A small helical protein offers a binder an awkward mixture of chemistry. The site considered here, on a transcriptional regulator of the Nlp family from Gammaproteobacteria, interleaves hydrophobic side chains with glutamates, lysines and histidines. A nanobody has to cover the greasy parts without leaving polar groups stranded away from water. Structures and binding effects in this document all come from computational prediction, and none has been measured.

Target sequence: MSKQKAHSNQDWHRQDVLAEIRKKGVSLAELGRHHGYENPTTLYNVFKAPYPKVEKIIAEFLGTKPEAIWPSRYVNKGVSKFSTTTVSTQQQVA

Starting nanobody: DVQLVESGGGLVQPGGSLRLSCAASESIFKTYAIAWYRQGPGEQRELVAVIFSSGITFYADSVKGRFTISRDNAKNMVYLLMSNLRPEDTAVYYCNRSIHAPWGQGTQVTVSS

Here is the predicted structure of the unmutated complex.
Amino acid sequence: MSKQKAHSNQDWHRQDVLAEIRKKGVSLAELGRHHGYENPTTLYNVFKAPYPKVEKIIAEFLGTKPEAIWPSRYVNKGVSKFSTTTVSTQQQVA
Amino acid sequence: DVQLVESGGGLVQPGGSLRLSCAASESIFKTYAIAWYRQGPGEQRELVAVIFSSGITFYADSVKGRFTISRDNAKNMVYLLMSNLRPEDTAVYYCNRSIHAPWGQGTQVTVSS
């Protein structure tokens, strides 16, 4: 069972992620359009459930790794092992 | 352990061209988007262009159609080709992977007649 660490394993708040993108002068919608996503609501789904492709785009743009922004989604180091579309609490992999 | 290092700045006439270079470590080059920023006298640093490891690019509106960002995977280099330069492009140019990473010395570009 993975143990959560209060300050090193907490996912960033969505507003902090959006703010970092906007500090670079770009909206999430613009970032998505440059990556072939015409509907900005699609990229917003990253905040609702694991979405490894969009997580990687955002993390790469911000100069970090997806596990730094969403540590709860990468407990087992492998994106595919953790990726379920409905996982909102990161209490396992038990 | 390895920083991004900017080079290629200089003095150029309006309408001229200049190519900036950004040397990166292999790990940074393969892992992160690399971006050019600039800071004019008395101004805040602003994003100019981004290139992702996939090769996807993004440009600030002020430089679209005049600047081209590119990468050379064999040399771990990112380039900014600046064409049709204007006096308002005068700035110190920096390359970086994040606004929160340490900034290098930058490279001065001066567009003046």

Residues are numbered sequentially along each chain, with no antibody numbering scheme. The nanobody's CDR1 and CDR2 loops meet the target helix carrying E60 and F61, and CDR2 also reaches target L31, H34 and H35. CDR3 runs from target G63 to E20, while framework residues Y37 and L47 meet target K24. Each candidate makes one or more replacements in the parent sequence, meaning the best nanobody so far, and is judged against it.

The first candidate is Y32F+F52L+F58V+I99L. In the parent sequence, Y32 rests against target G63 and T64, F52 against L31, H35, E60 and F61, F58 against V26 and H34, and I99 against K23. This variant is predicted to be a far weaker binder, and the model cannot place it reliably on the target. Losing two aromatic rings may leave gaps, but no single replacement can be blamed.

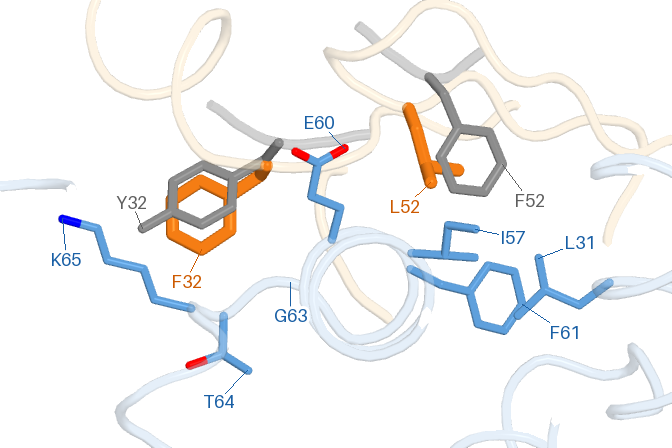
F52L and Y32F are shown near target L31, F61, G63 and T64, with old side chains in gray, new ones in orange and target residues in blue. In every panel, a dashed line is a polar contact in that particular model; some don't hold up in repeat predictions, and the text doesn't count them.

Next comes T31Q+Y32N+F52V+S53I. Binder T31 only grazes target E60 and K65, Y32 and F52 make the contacts just described, and S53 hydrogen bonds to target E60. The predicted interface is far worse than that of the parent sequence, with no dependable binding geometry. Both rings and a hydroxyl disappear together, so their costs cannot be separated.

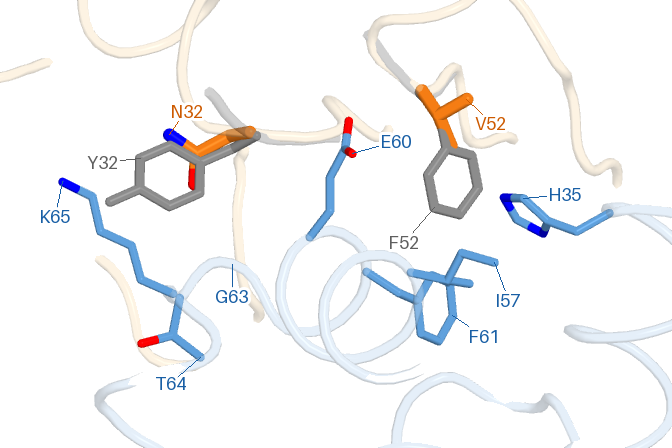
F52V and Y32N are laid onto the parent's pose near target H35, E60, F61 and G63.

H100Y alters the CDR3 histidine that lies against target E20 and hydrogen bonds to it. According to the structural model, this greatly decreases binding, and the complex becomes uncertain. Tyrosine can also donate a hydrogen bond, but its hydroxyl sits farther out than histidine's nitrogens, so it may overshoot the carboxylate.

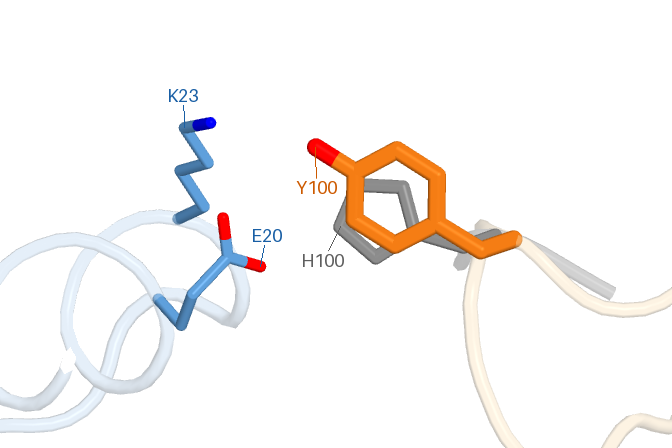
H100Y is overlaid on the parent's pose beside target E20 and K23.

T31N+Y32K+A33W+R97Q changes T31 and Y32 again, along with A33, which holds target E60 through backbone hydrogen bonds, and R97, which hydrogen bonds to the backbone of target G63. If you make these replacements, predicted binding drops sharply and no clear arrangement emerges. Tryptophan in an alanine's space is a plausible culprit, though any of the four could contribute.

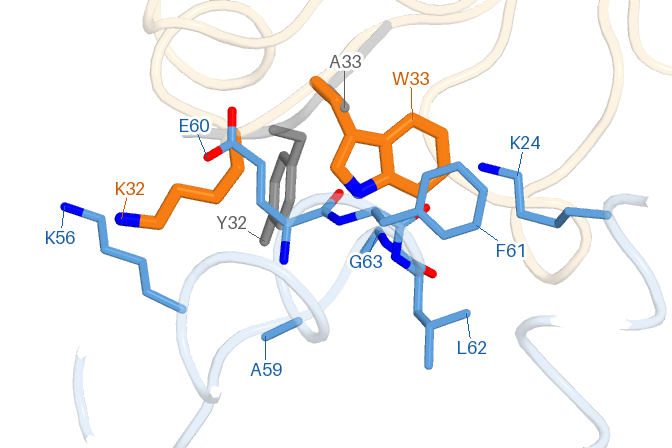
A33W and Y32K are set on the parent's pose near target E60, F61, L62 and G63.

A33H changes only the alanine that sits against target E60. The variant is expected to bind far more weakly than the parent sequence, and its placement is unresolved. A backbone hydrogen bond requires the two chains to come close, and a ring here probably holds them apart. A residue that binds through its backbone can still have strict side-chain requirements.

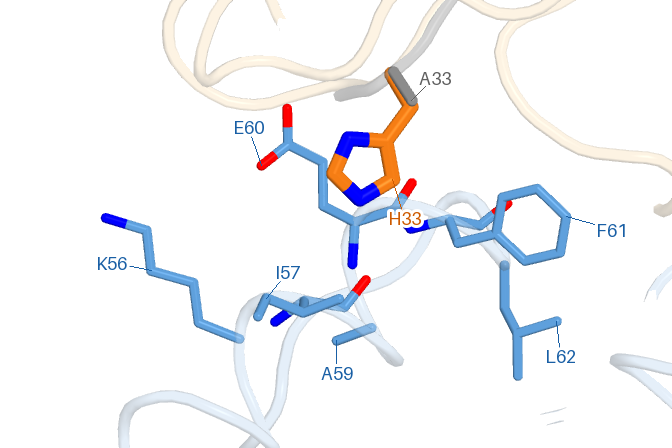
A33H is superimposed on the parent's pose near target A59, E60 and F61.

F58M replaces the CDR2 ring that leans on target V26 and H34. The modelled interface is far better than that of the parent sequence. M58 keeps both partners and also reaches target L31, while binder I56 gains contact with H34. Methionine's narrow, flexible chain probably follows this hydrophobic surface more closely than a rigid ring can. F58M is carried into the new parent sequence.

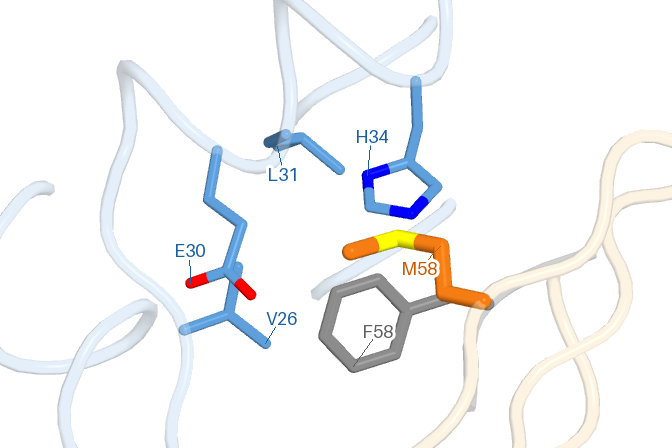
F58M is shown with target V26, E30, L31 and H34.

S53D replaces the serine that hydrogen bonds to target E60 through both backbone and side chain. The structural model indicates a large decrease in binding and offers no trustworthy complex. Aspartate gives up a hydrogen-bond donor and puts one negative charge beside another, which is likely to be costly.

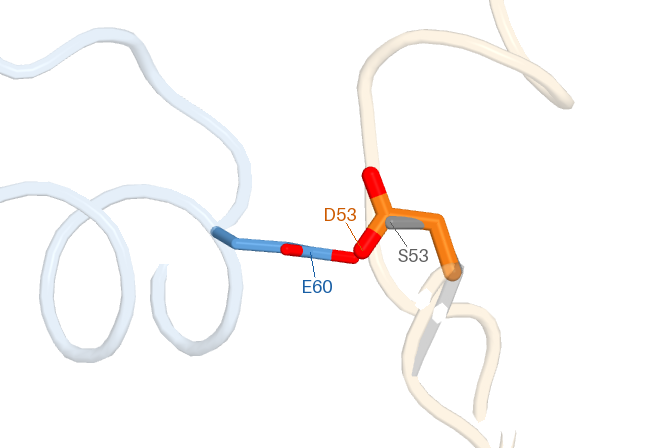
S53D is laid onto the parent's pose next to target E60.

F52Y+S53D+I56L+M58F reworks CDR2, where F52 spans target L31, H35, E60 and F61, S53 bonds to E60, I56 touches H34 and H35, and M58 covers V26, L31 and H34. Make these changes and computed binding falls steeply, with no settled orientation. The set includes S53D and undoes F58M, so it says little about the other two replacements.

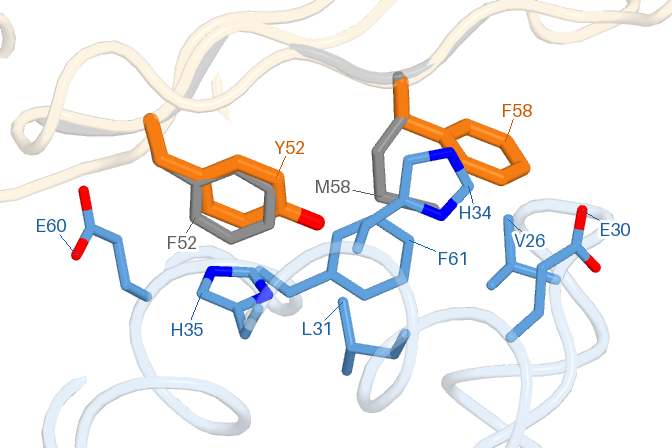
F52Y and M58F are overlaid on the parent's pose near target V26, L31, H34, H35 and F61.

Y32H changes the CDR1 ring that lies over target G63 and T64. This candidate is predicted to be a much weaker binder than the parent sequence. H32 still meets G63 but loses T64. Glycine leaves the target's backbone exposed for a flat ring to cover, and the smaller, more polar histidine apparently covers too little of this loop.

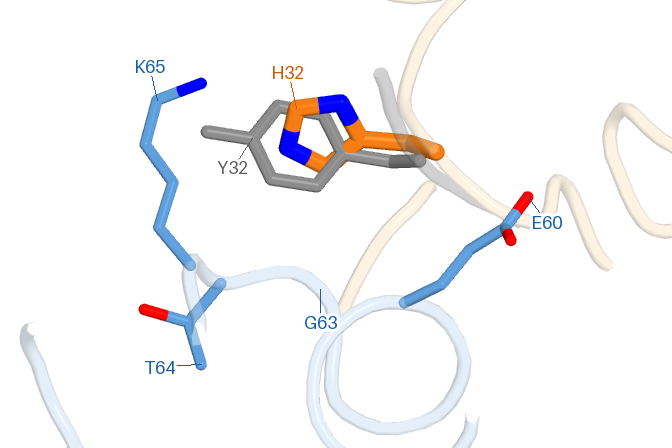
Y32H is shown beside target E60, G63, T64 and K65.

F52L+I56L+M58F+I99F changes three CDR2 residues that together cover target V26, L31, H34, H35, E60 and F61, plus I99, which touches target K23. The interface is predicted to be far worse, and the model cannot settle on a complex. Every side chain involved remains hydrophobic, which suggests that shape matters as well as greasiness, although the individual effects are unknown.

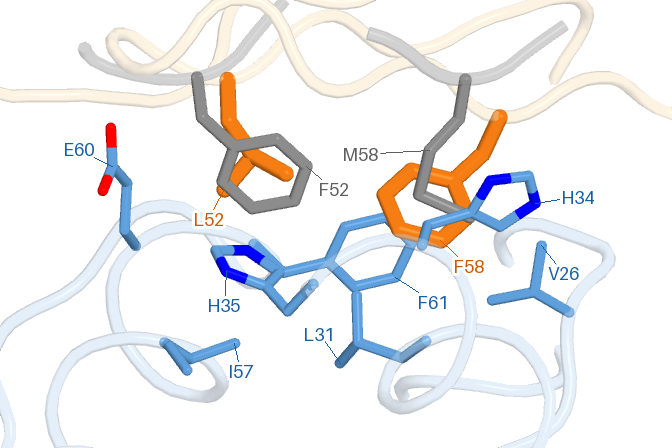
M58F and F52L are shown near target V26, L31, H34, H35 and F61.

T57L alters a CDR2 residue that only brushes target H34. According to the model, it decreases binding. L57 makes the same faint contact, so the contacts do not explain the loss.

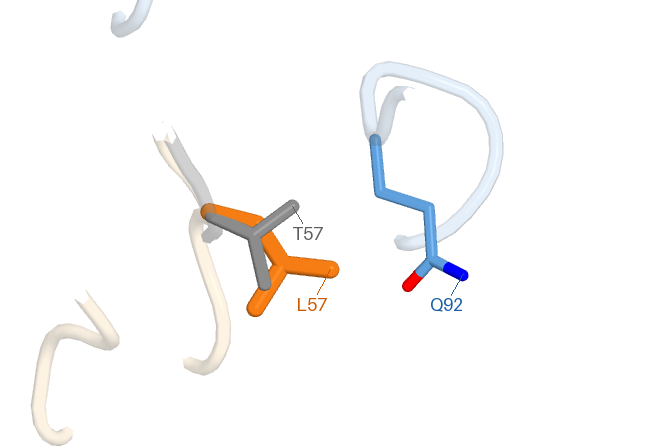
T57L is shown with target Q92, with the old binder laid onto the new pose.

S53R returns to the serine bonded to target E60. With this replacement, expected binding goes down a long way, and the nanobody has no well-defined position. Arginine might seem a natural partner for glutamate, but a salt bridge needs the right distance. E60 already lies against the binder's backbone, probably too close for so long a side chain.

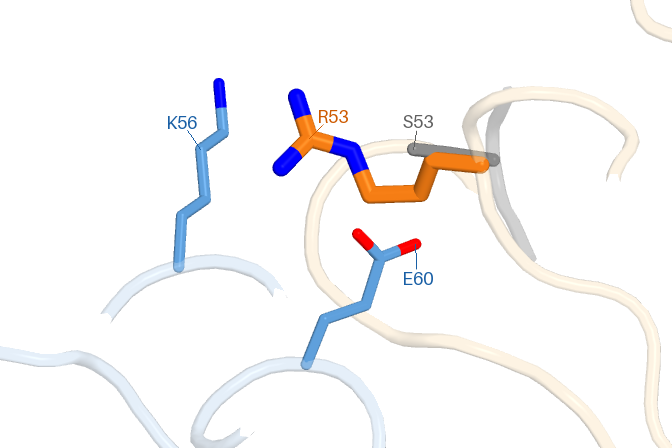
S53R is set on the parent's pose near target K56 and E60.

S53Q exchanges the same E60-binding serine for a neutral amide. The variant is predicted to bind far more weakly, again without a reliable complex. Since negative, positive and neutral replacements all fare badly, charge alone is an unlikely explanation. The position seems to need a hydrogen-bond donor held close to the backbone.

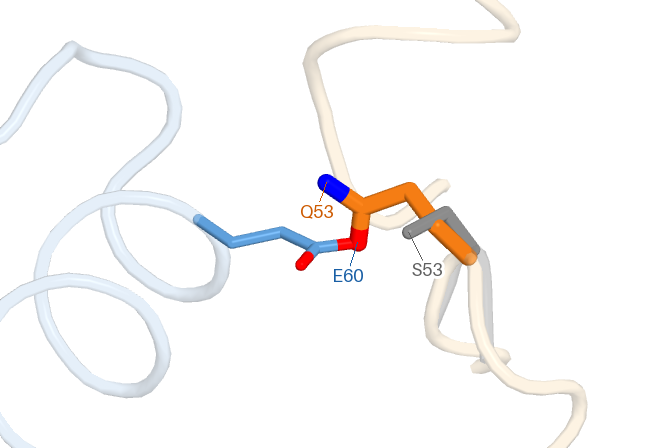
S53Q is superimposed on the parent's pose beside target E60.

Y32L puts an aliphatic side chain in place of the ring over target G63 and T64. The computed interface is worse than that of the parent sequence. L32 leaves both partners and only skims target E60. Hydrogen bonds also vanish elsewhere: the backbone pairing of binder A33 with E60, and the links from binder Y37 to K24 and binder S98 to L62. The tyrosine may therefore help seat the whole nanobody.

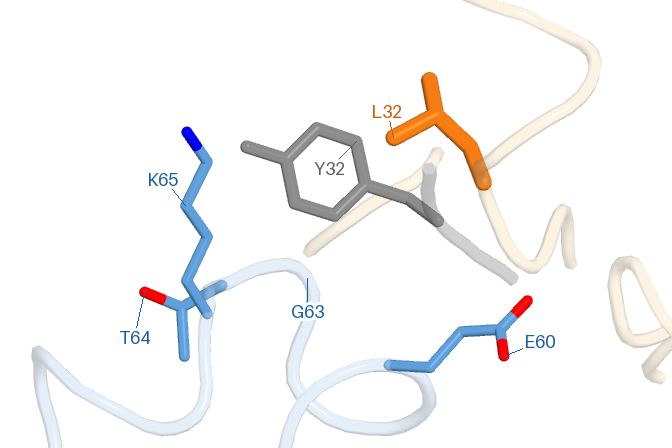
Y32L is shown near target E60, G63, T64 and K65.

Y32D+F52L+I56M+S98N changes the rings at 32 and 52, the isoleucine against target H34 and H35, and S98, which hydrogen bonds to the backbone of target L62. The model predicts a large decrease in binding and leaves the arrangement in doubt. Removing both rings could account for this, and would mask whatever the other replacements do.

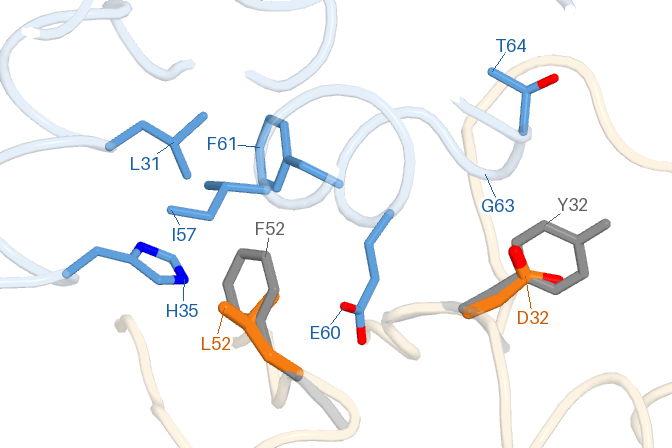
F52L and Y32D are laid onto the parent's pose near target L31, H35, F61, G63 and T64.

F52I changes only the phenylalanine that contacts target L31, H35, E60 and F61. If you make this replacement, predicted binding plummets and no convincing complex remains. The ring bridges separate helical stretches of the target, and a shorter, branched side chain probably cannot span them. This also lends weight to the loss of F52 as a cause in the earlier combinations.

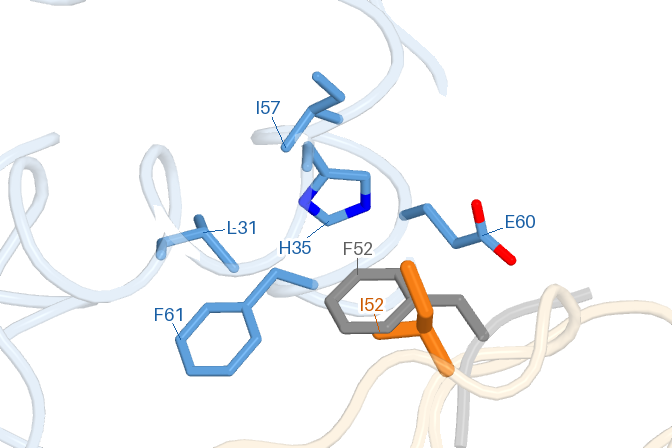
F52I is shown among target L31, H35, I57, E60 and F61.

R97Y replaces the CDR3 arginine that hydrogen bonds to the backbone of target G63. The variant is predicted to be a stronger binder than the parent sequence. Y97 gives up that bond and lies against G63 instead. A ring covering the exposed glycine may be worth more than a hydrogen bond from a long, mobile side chain that competes with water. R97Y joins F58M in the parent sequence.

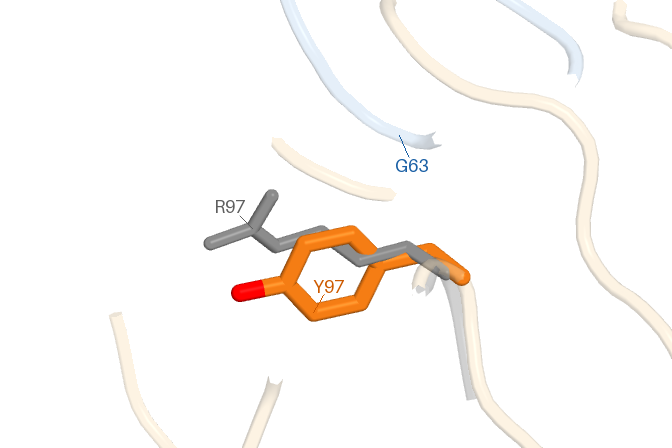
R97Y is shown next to target G63.

F52V+S53N+I56H+M58Q alters the CDR2 residues that hold target E60 and cover V26, L31, H34, H35 and F61. The modelled interface is far worse than that of the parent sequence, and its geometry is uncertain. A smaller residue at 52, a lost hydroxyl at 53 and polar groups facing the hydrophobic patch are all possible causes.

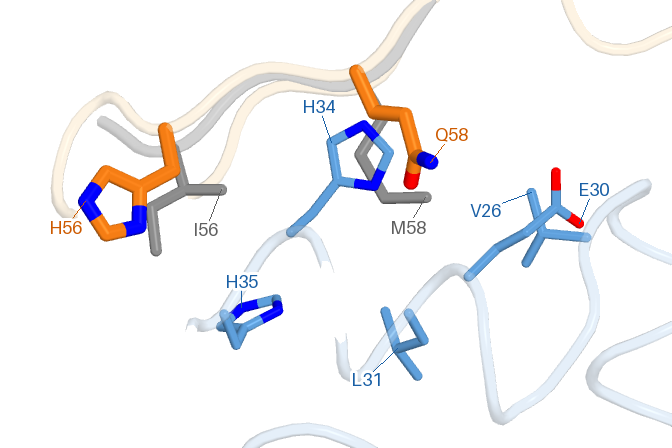
M58Q and I56H are overlaid on the parent's pose near target V26, L31, H34 and H35.

S53T+M58I+Y97F+S98N spans CDR2 and CDR3. In the parent sequence, S53 bonds to target E60, M58 covers V26, L31 and H34, Y97 rests on G63, and S98 by now only grazes L62 and G63. According to the structural model, the combination increases binding, and all four replacements are kept.

T53 preserves the hydrogen bonds to E60 and adds close contact with it. I58 retains V26 and H34 but loses L31. F97 stays on G63 and gains a backbone hydrogen bond with target K24, while N98 touches G63 and hydrogen bonds to the backbones of L62 and G63. Binder L47 also gains target G25, and binder I99 gains K24. Threonine's retained hydroxyl and asparagine's longer reach are plausible benefits, but no replacement can be credited alone.

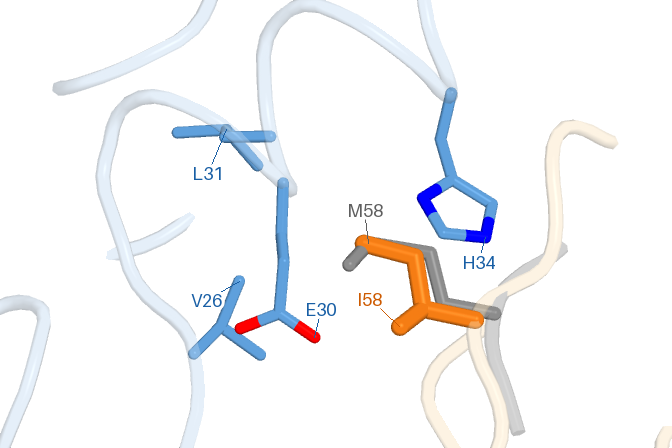
M58I is shown with target V26, E30, L31 and H34.

This candidate is the best overall, differing from the start by S53T+F58I+R97F+S98N. It is predicted to bind far better than the starting nanobody, and its interface is modelled with confidence.

Final nanobody: DVQLVESGGGLVQPGGSLRLSCAASESIFKTYAIAWYRQGPGEQRELVAVIFTSGITIYADSVKGRFTISRDNAKNMVYLLMSNLRPEDTAVYYCNFNIHAPWGQGTQVTVSS

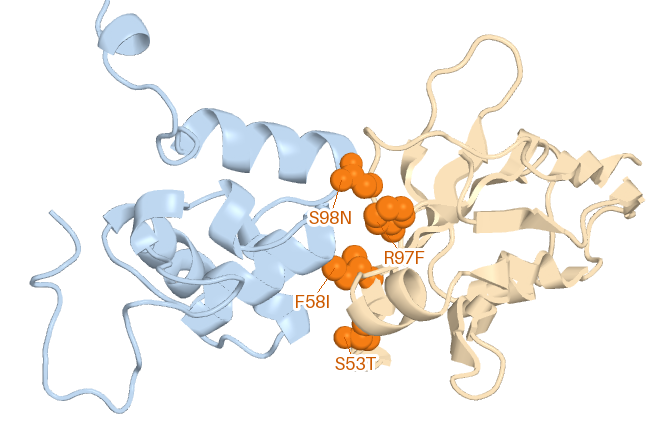
The whole final complex is shown with the target in pale blue, the binder in pale orange and the side chains that differ from the start as orange spheres.

For this target, the predictions favor a binder that approaches E60 closely, with a small alanine at binder position 33 and a short hydroxyl side chain, serine or threonine, at 53. They favor phenylalanine at 52 to span target L31, H35 and F61, and a nonaromatic hydrophobic residue at 58 against target V26 and H34: methionine, or isoleucine as part of the final combination. The target loop at G63 is best covered by aromatic rings, tyrosine at 32 and tyrosine or phenylalanine at 97, with asparagine at 98 bonding to the target backbone in the final design. Histidine at 100 is preferred over tyrosine opposite target E20.

The same predictions argue against bulk at 33, charged or long side chains at 53, leucine at 57, and shrinking the rings at 32 and 52. Matching charge or hydrophobicity appears insufficient at this site unless the side chain also has the right length and shape.